What a BolA family protein asks of a nanobody, one change at a time

The target is a BolA family transcriptional regulator from Buchnera aphidicola, and the binder is a nanobody. Both chains are numbered sequentially as shown.

Target sequence: MIIKKIKDILTSVLNVQIIKVFNQSKKHKLSSNYSHIKIVVVSDDFVNYNLLKRHKKIYHLLSECITQYKIHGIALHTYTIYEWKSKINKNLFSPKCIK

Starting nanobody sequence: QVQLVESGGGLVQPGGSLRLSCAASGSISSIYTMGWYRQAPGEQRESVASMNAAGRTRYADSVKGRFTISRDNAKNTVALQMNSLKPEDTAVYYCHASIEVNDNYDPYWGQGTQVTVSS

A model of the two together, with the target as the first chain:
């Protein structure tokens, strides 16, 4: 399965804290096998990496998978643990008033 | 339900050693990253060391050469050997694990164990 394969590849090379992978292709188009994949990765391997370096690393790791499954687009969301906490607020501070 | 149980904290003099241990238990499909974070009063929680299931390690620069992470995948345990301890290492140390539950890897945290380095 493509979702499991992507998770397996990324978790074998990165020390991830969170990984979520969504196959969104079926929701939008009937004619394409794989038009859109969304990936959320939280890892402190990204400390000292700007967004470009993070995304380049992930595309490199997935290059064989992209070809094999004919993936047309990947929406990457990459965070350190600190960045993730700042975005979502943890169980200590539930975001009651959003934003 | 998943539970992380830490042990091994305490009071030690500068230059001393401590060994932290953490065991994960409960309904676990798999564990990917295990590791240690620490938080001093008034500071943000910071990564200390981690190891993925394949054995890849990561250390904060401030602990390289002094701390060693080890992991027993069969027992779902992680340990941190802390040598040459300094007052700056004083913090609450938290066990962390990225654990698969219902097809997602999410972070789980222990309750923390106090490490105090003081004469």
């Amino acid at each position: 399965m493509i979702i499991k394969k992507i998770k397996d590849i990324l978790t074998s090379v990165l020390n991830v804290q969170i990984i979520k992978v969504f196959n969104q292709s079926k929701k939008h188009k009937l004619s394409s096998n794989y038009s859109h994949i969304k990936i959320v990765v939280v890892s402190d391997d990204f400390v000292n990496y700007n967004l470009l370096k993070r995304h380049k690393k992930i595309y490199h790791l997935l290059s064989e998978c992209i070809t094999q499954y004919k993936i047309h687009g990947i929406a990457l969301h990459t965070y350190t643990i600190y960045e993730w906490k700042s975005k979502i607020n943890k169980n200590l501070f539930s975001p009651k008033c959003i934003k | 339900q998943v539970q992380l149980v830490e042990s091994g904290g305490g009071l030690v003099q500068p230059g001393g050693s401590l060994r932290l241990s953490c065991a994960a238990s409960g309904s676990i499909s798999s564990i990917y990253t295990m590791g240690w974070y620490r938080q001093a009063p008034g500071e943000q929680r910071e990564s200390v060391a981690s190891m993925n299931a394949a054995g890849r390690t990561r250390y904060a620069d401030s602990v390289k050469g002094r701390f060693t992470i080890s992991r027993d995948n069969a027992k779902n345990t992680v340990a941190l050997q802390m040598n040459s301890l300094k007052p700056e290492d004083t913090a609450v140390y938290y066990c962390h694990a990225s654990i698969e539950v219902n097809d997602n890897y999410d972070p789980y945290w222990g309750q923390g164990t106090q490490v105090t380095v003081s004469s």

Nothing here was measured at the bench: the structures and the outcomes alike are computed predictions.

Trial 1 makes the changes N52T/N104D/D106V, and together they are predicted to weaken binding. In the parent sequence, N52 in CDR2 hydrogen-bonds to the target's N15 and rests against it. In CDR3, D106 forms a salt bridge with the target's K20, while N104 makes only slight contact with K7, I19 and K20. The changed complex has no dependable modelled pose, so its new contacts can't be read. One likely factor is D106V, since valine has no charge to offer K20, but the trial can't separate the three. The parent sequence stays as it was.

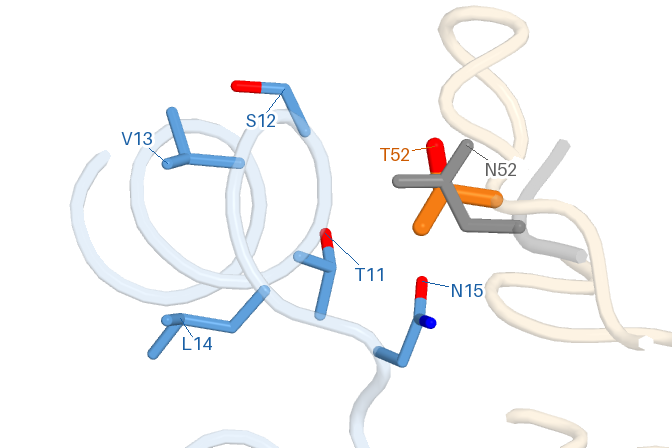
Close-up of N52T, with the old side chain in gray, the new one in orange and the target's T11, S12, V13, L14 and N15 in blue. Each close-up shows one of several predicted models, with close polar atoms joined by dashes; the discussion ignores those that don't recur across predictions.

Trial 2 tries R58F/D103Q, a pair computed to be unfavorable. R58, in CDR2, has a salt bridge with the target's D45, a hydrogen bond to the backbone of D44, and packing against both. D103, in CDR3, uses its own backbone to hydrogen-bond to the target's K7. Phenylalanine is bulky and uncharged, so it can't replace the polar contacts of R58, which may contribute to the loss. The model doesn't settle on a pose, and neither change can be blamed alone. Neither is kept.

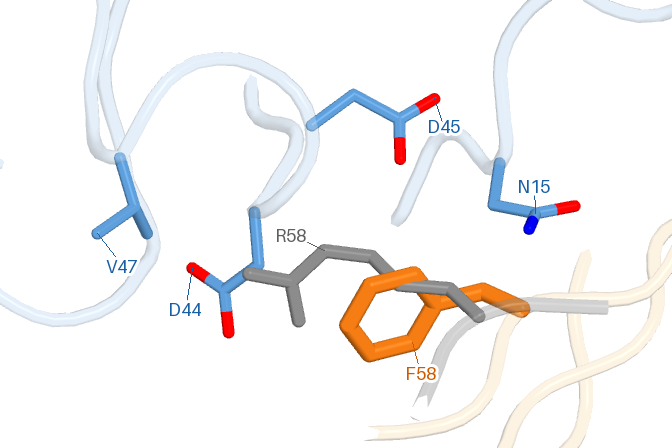
Close-up of R58F beside the target's N15, D44, D45 and V47.

Trial 3 combines Y32W/S50N/H96Y, and the modelled interface deteriorates. Y32 in CDR1 lies against the target's T11 and hydrogen-bonds to the backbone of T11 and S12. S50 in CDR2 hydrogen-bonds to N15, and H96 in CDR3 sits against Q17. All three replacements are larger than the originals, so crowding is a possible cause, though without a trustworthy pose it remains a guess. The parent sequence carries on unchanged.

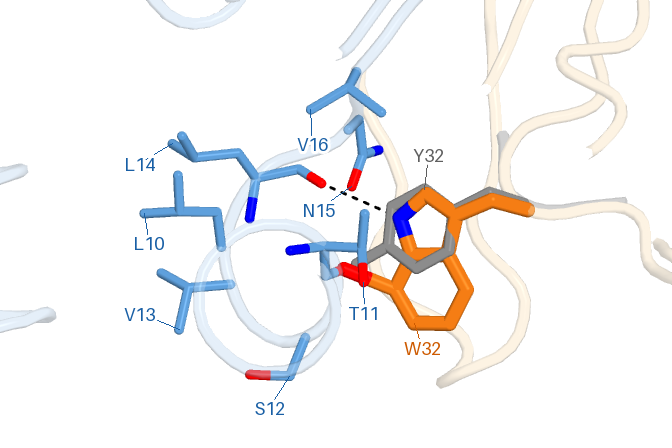
Close-up of Y32W and the target residues around it, L10, T11, S12, V13, L14, N15 and V16.

Trial 4 is a single change, A53R, and predicted affinity stays about the same. A53 is in CDR2 and has no steady contact with the target. The arginine that replaces it finds none either, despite its length and positive charge. That fits the flat result: a side chain that touches nothing has little to gain or lose. The change is not carried forward.

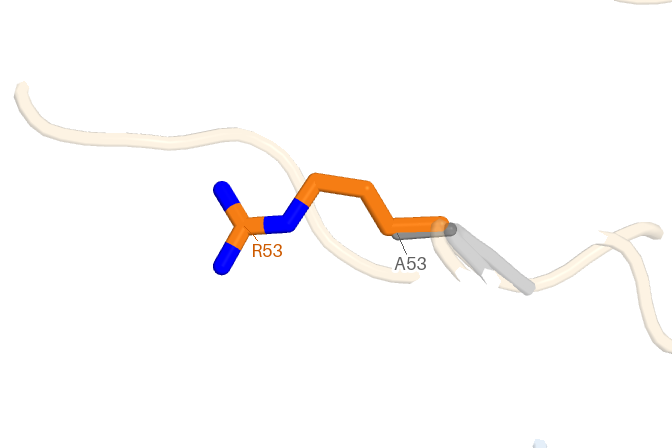
Close-up of A53R, where no target residue is close enough to be drawn.

Trial 5 pairs S98L/P107H, both in CDR3, and is predicted to destabilize the complex. S98 sits against the target's Q17 and hydrogen-bonds to the backbone of V16 and Q17. P107 rests on I18. Leucine can't make the hydrogen bonds that serine makes, which probably hurts, while histidine brings a more polar group to a greasy neighbor. How much each matters is unknown, because the changed complex has no reliable pose. Both changes are dropped.

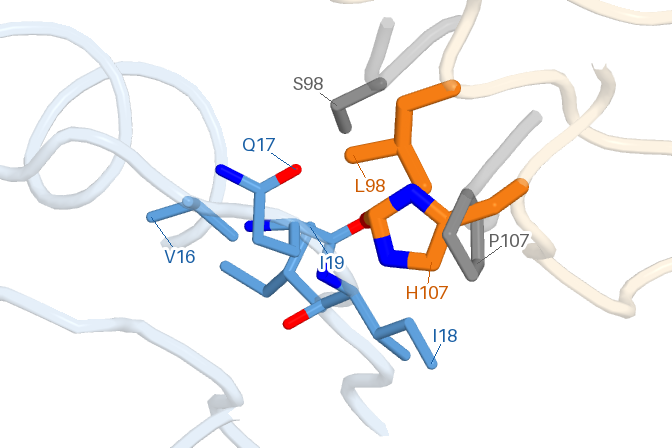
Close-up of S98L and P107H near the target's V16, Q17, I18 and I19.

Trial 6 introduces R56L/S98R/Y105S, and predicted affinity decreases. R56 in CDR2 hydrogen-bonds to the target's N15 through both backbone and side chain, and forms a salt bridge with D45. S98 has the contacts with V16 and Q17 already described, and Y105 in CDR3 rests against I19. Leucine has no charge to pair with D45, so losing that salt bridge is a plausible part of the damage. The modelled pose is too uncertain to divide the blame, and the parent sequence remains.

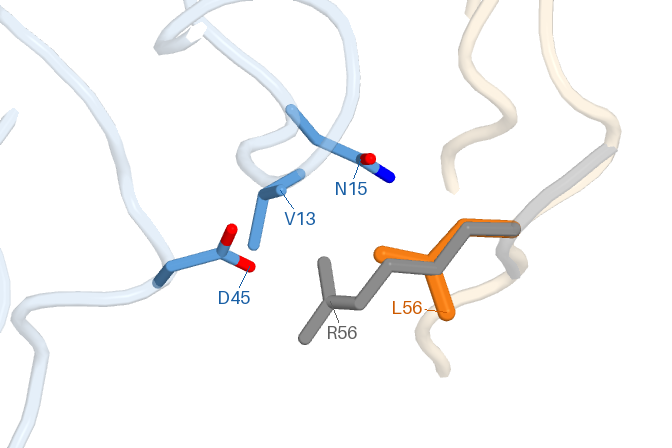
Close-up of R56L, laid onto the earlier design's pose, with the target's V13, N15 and D45.

Trial 7 makes the changes Y32D/D103G, and they are computed to be unfavorable. Y32 again gives up its place against T11 and its hydrogen bonds to the T11 and S12 backbone, and D103 is the residue whose backbone reaches K7. The target's D8 lies near T11, so an aspartate at 32 may put negative charge close to negative charge. No confident structure emerges to test that idea, and D103G may contribute too. The parent sequence is retained.

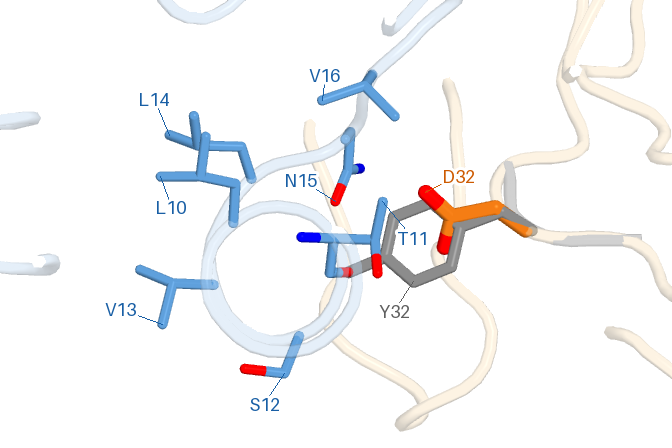
Close-up of Y32D, laid onto the earlier design's pose, with the target's L10, T11, S12, V13, L14, N15 and V16.

Trial 8 tests Y32T/Y105D, and the prediction is essentially level with the parent sequence. Here the pose can be read. T32 still rests against the target's T11 but loses the hydrogen bonds to the backbone there. D105 stays against I19 and gains a salt bridge with K7, as opposite charges allow. The new salt bridge may offset what is lost at position 32, though the pair was not split. Neither change is adopted.

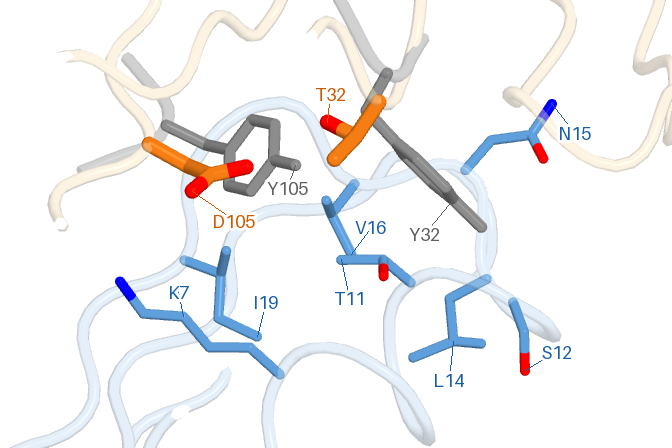
Close-up of Y32T and Y105D with the target's K7, T11, S12, L14, N15, V16 and I19.

Trial 9 brings together R56A/R58N/S98F, and is predicted to weaken binding. Two arginines that form salt bridges with the target's D45 become uncharged, and S98, which hydrogen-bonds to the V16 and Q17 backbone, becomes a large aromatic. Losing both positive charges beside D44 and D45 is a reasonable suspect, but the model gives no firm pose and the three changes can't be told apart. The parent sequence holds.

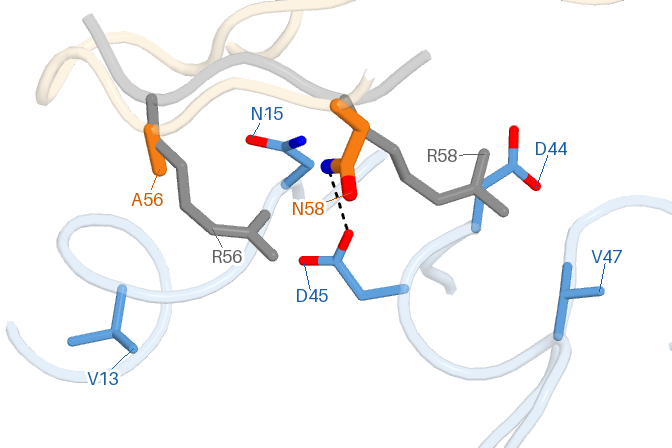
Close-up of R56A and R58N by the target's V13, N15, D44, D45 and V47.

Trial 10 pairs S50G/S98P, and the modelled interface deteriorates. S50 offers a hydrogen bond to the target's N15, and S98 offers its own to the backbone of V16 and Q17. Neither glycine nor proline has a side chain that can hydrogen-bond, so both polar links are probably lost. The pose is again unsettled, which leaves the share of each change open. Both are set aside.

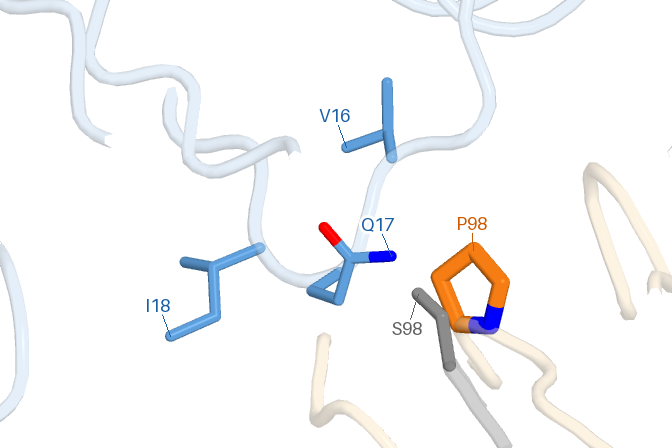
Close-up of S98P and the target's V16, Q17 and I18.

Trial 11 changes one residue, R58H, and is computed to be unfavorable. With nothing else altered, the result belongs to position 58. The arginine there holds a salt bridge with the target's D45, a hydrogen bond to the D44 backbone, and packing against both. Histidine is shorter and usually mostly neutral, so it is probably a weaker partner for this acidic pair, though no reliable pose shows what it does instead. R58 stays.

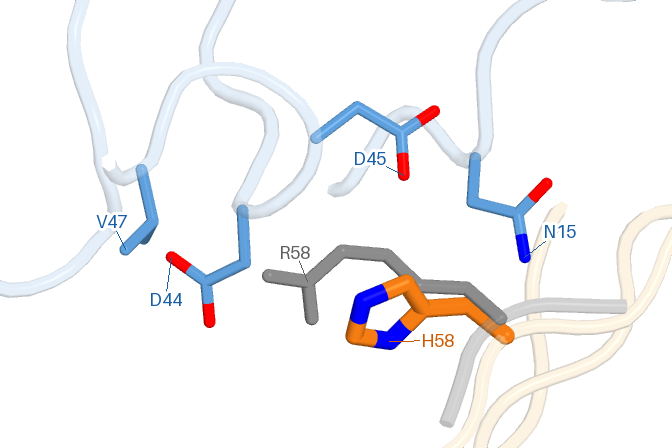
Close-up of R58H with the target's N15, D44, D45 and V47.

Trial 12 makes three CDR2 changes, A53R/A54V/R58L, and together they are predicted to strengthen binding. R53 now hydrogen-bonds to the target's T11 and to the backbone of D8, contacts it lacked when tried alone. V54 rests against S12, where alanine made only slight contact. L58 gives up the salt bridge with D45 and the hydrogen bond to D44 but still lies against both. So the charge at 58 isn't indispensable in this setting; the new contacts at 53 and 54 may compensate. All three changes enter the parent sequence.

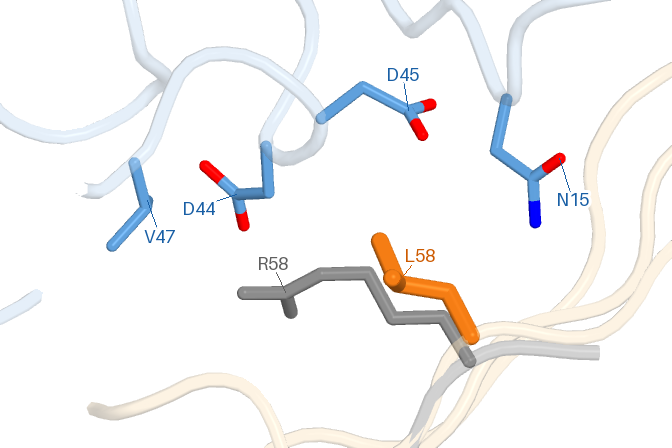
Close-up of R58L against the target's N15, D44, D45 and V47.

Trial 13 applies Y32N/N52L/D103Q to the new parent sequence, and predicted affinity falls sharply. N52 now has a richer role, hydrogen-bonding to the target's N15 and to the backbone of T11, S12 and L14. Y32 rests on T11, and D103 keeps its backbone link to K7. Leucine can't form the hydrogen bonds of N52, which is a likely contributor, but the three changes act together and no dependable pose results. None is kept.

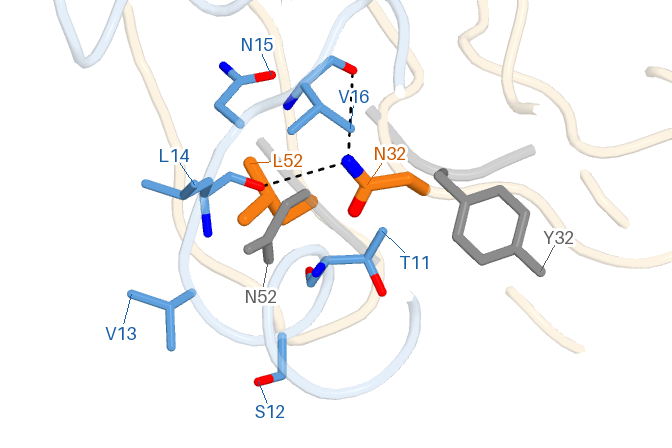
Close-up of Y32N and N52L with the target's T11, S12, V13, L14, N15 and V16.

Trial 14 pairs R53Y/P107L, and the modelled interface improves. Y53 loses the arginine's hydrogen bonds to T11 and the D8 backbone and finds no steady replacement. L107 does more than the proline: besides I18, it now covers the target's Q17 and I81. Nearby, Q44 gains a hydrogen bond to Y82, while R45 ends up close to K85, a like charge. The wider greasy contact of leucine is the likeliest source of the gain, though the changes were not separated. Both join the parent sequence.

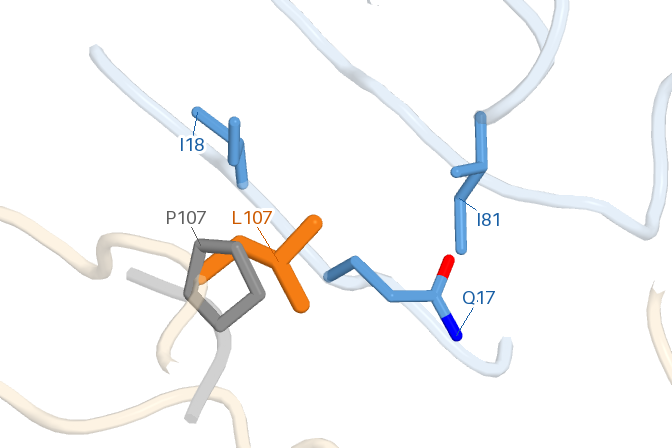
Close-up of P107L against the target's Q17, I18 and I81.

Trial 15 is the single change Y32L, and it is predicted to stabilize the complex. The tyrosine in this parent sequence rests against the target's T11 without the hydrogen bonds it had at the start, and leucine rests there too. The listed contact is therefore the same before and after, and doesn't explain the improvement. L32 is carried forward.

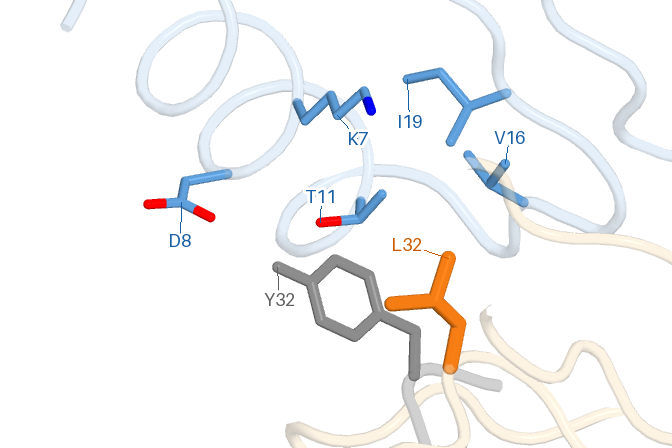
Close-up of Y32L with the target's K7, D8, T11, V16 and I19.

Trial 16 changes only N52G, and is computed to be strongly unfavorable. The asparagine side chain hydrogen-bonds to the backbone of the target's T11, S12 and L14 and lies against N15. Glycine has no side chain to do this, and keeps only a hydrogen bond from its own backbone to N15. Other CDR2 contacts go too, including those of V54 with S12 and R56 with V13. The lost side chain is the probable cause, and N52 stays.

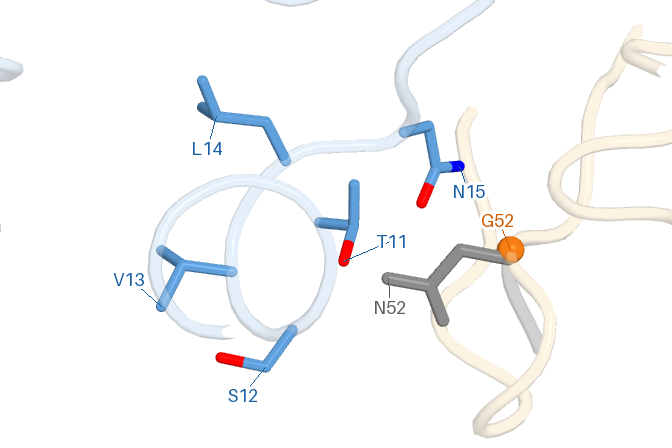
Close-up of N52G beside the target's T11, S12, V13, L14 and N15.

Trial 17 combines L32K/N104D, and predicted affinity increases. K32 still rests on T11 and adds a salt bridge with the target's D8. D104 forms a salt bridge with K7, lies against K20 and hydrogen-bonds to the backbone of V21. Y105 and I19 become linked backbone to backbone, and D106 pairs with K20, while S47 loses a hydrogen bond to D44. Opposite charges meeting at both changed positions probably help, though their shares are unknown. Both changes are kept.

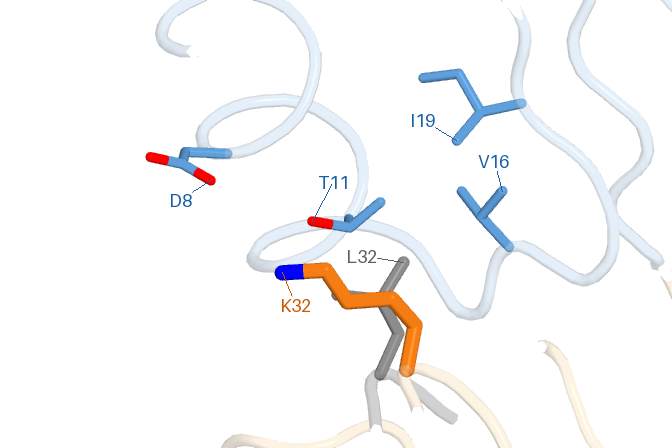
Close-up of L32K with the target's D8, T11, V16 and I19.

Trial 18 tries V54A/D104N, and the prediction barely moves. A54 makes only slight contact with S12, where valine rested firmly. N104 loses the salt bridge with K7, being uncharged, but keeps its place against K20 and its hydrogen bond to the V21 backbone. Those surviving contacts may be why so little changes. The parent sequence keeps V54 and D104.

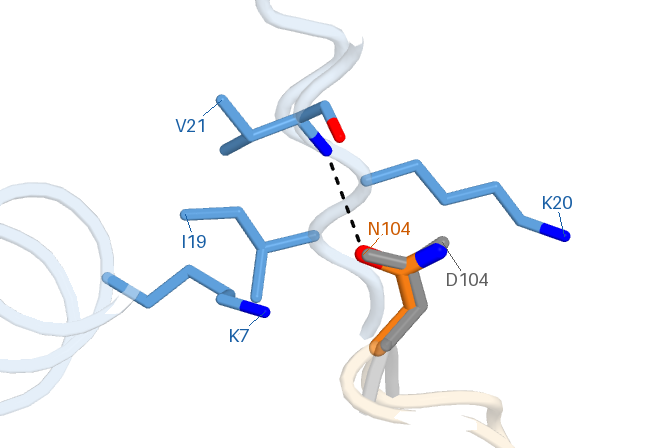
Close-up of D104N with the target's K7, I19, K20 and V21.

Trial 19 makes the changes Y53H/T57S, and the modelled binding is about even with the parent sequence. Y53 now lies against the target's T11 and S12, and H53 does the same. T57 and S57 both touch N15 only slightly. The salt bridge between K32 and D8 is missing from this model, yet the overall prediction hardly shifts. The similar contacts at both changed positions fit that result, and neither change is adopted.

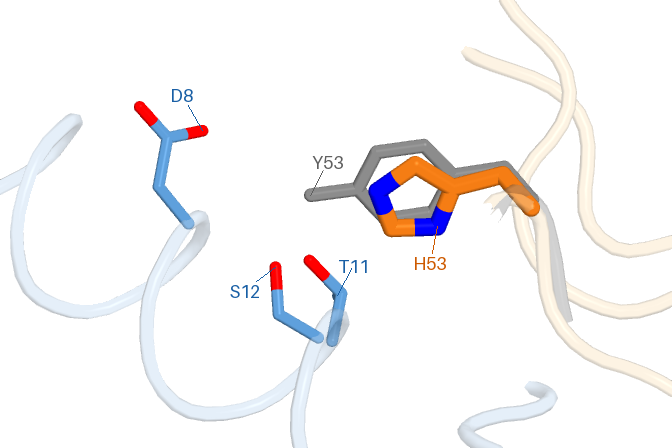
Close-up of Y53H with the target's D8, T11 and S12.

The best design is therefore the parent sequence set in trial 17, with a large predicted gain over the start. It carries Y32K, A53Y, A54V, R58L, N104D and P107L.

Best nanobody sequence: QVQLVESGGGLVQPGGSLRLSCAASGSISSIKTMGWYRQAPGEQRESVASMNYVGRTLYADSVKGRFTISRDNAKNTVALQMNSLKPEDTAVYYCHASIEVNDDYDLYWGQGTQVTVSS

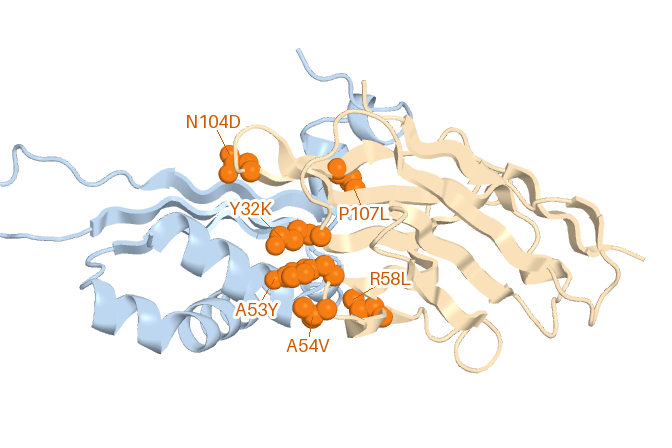
The whole final complex, with the target in pale blue, the binder in pale orange and the side chains that differ from the start as orange spheres.

What do the predictions favor against this target? The clearest requirement is asparagine at 52, whose side chain reaches the backbone of T11, S12 and L14; glycine alone is sharply worse there, and threonine and leucine fail in company. Serine at 98 looks similar, a small polar residue meeting the V16 and Q17 backbone, and every replacement tried does worse, though always alongside other changes. R56, facing N15 and D45, also seems worth keeping, with the same caution.

Charge should be matched. Acidic D8 suits a lysine at 32, and basic K7 and K20 suit aspartates at 104 and 106. The evidence for 104 is mixed, since asparagine costs little there when paired with V54A. At 32, leucine also beats tyrosine, so charge isn't the only route.

Greasy side chains have their place too. Leucine at 107 covers Q17, I18 and I81, and leucine at 58 works beside D44 and D45 when 53 and 54 change with it. Histidine at 58 is unfavorable by itself, so neither losing the arginine nor keeping it is a rule on its own. Position 53 is forgiving.

The things to avoid are removing the polar side chains at 52 and 98, placing an acid at 32 near D8, and assuming that a change judged in one background will behave the same in another.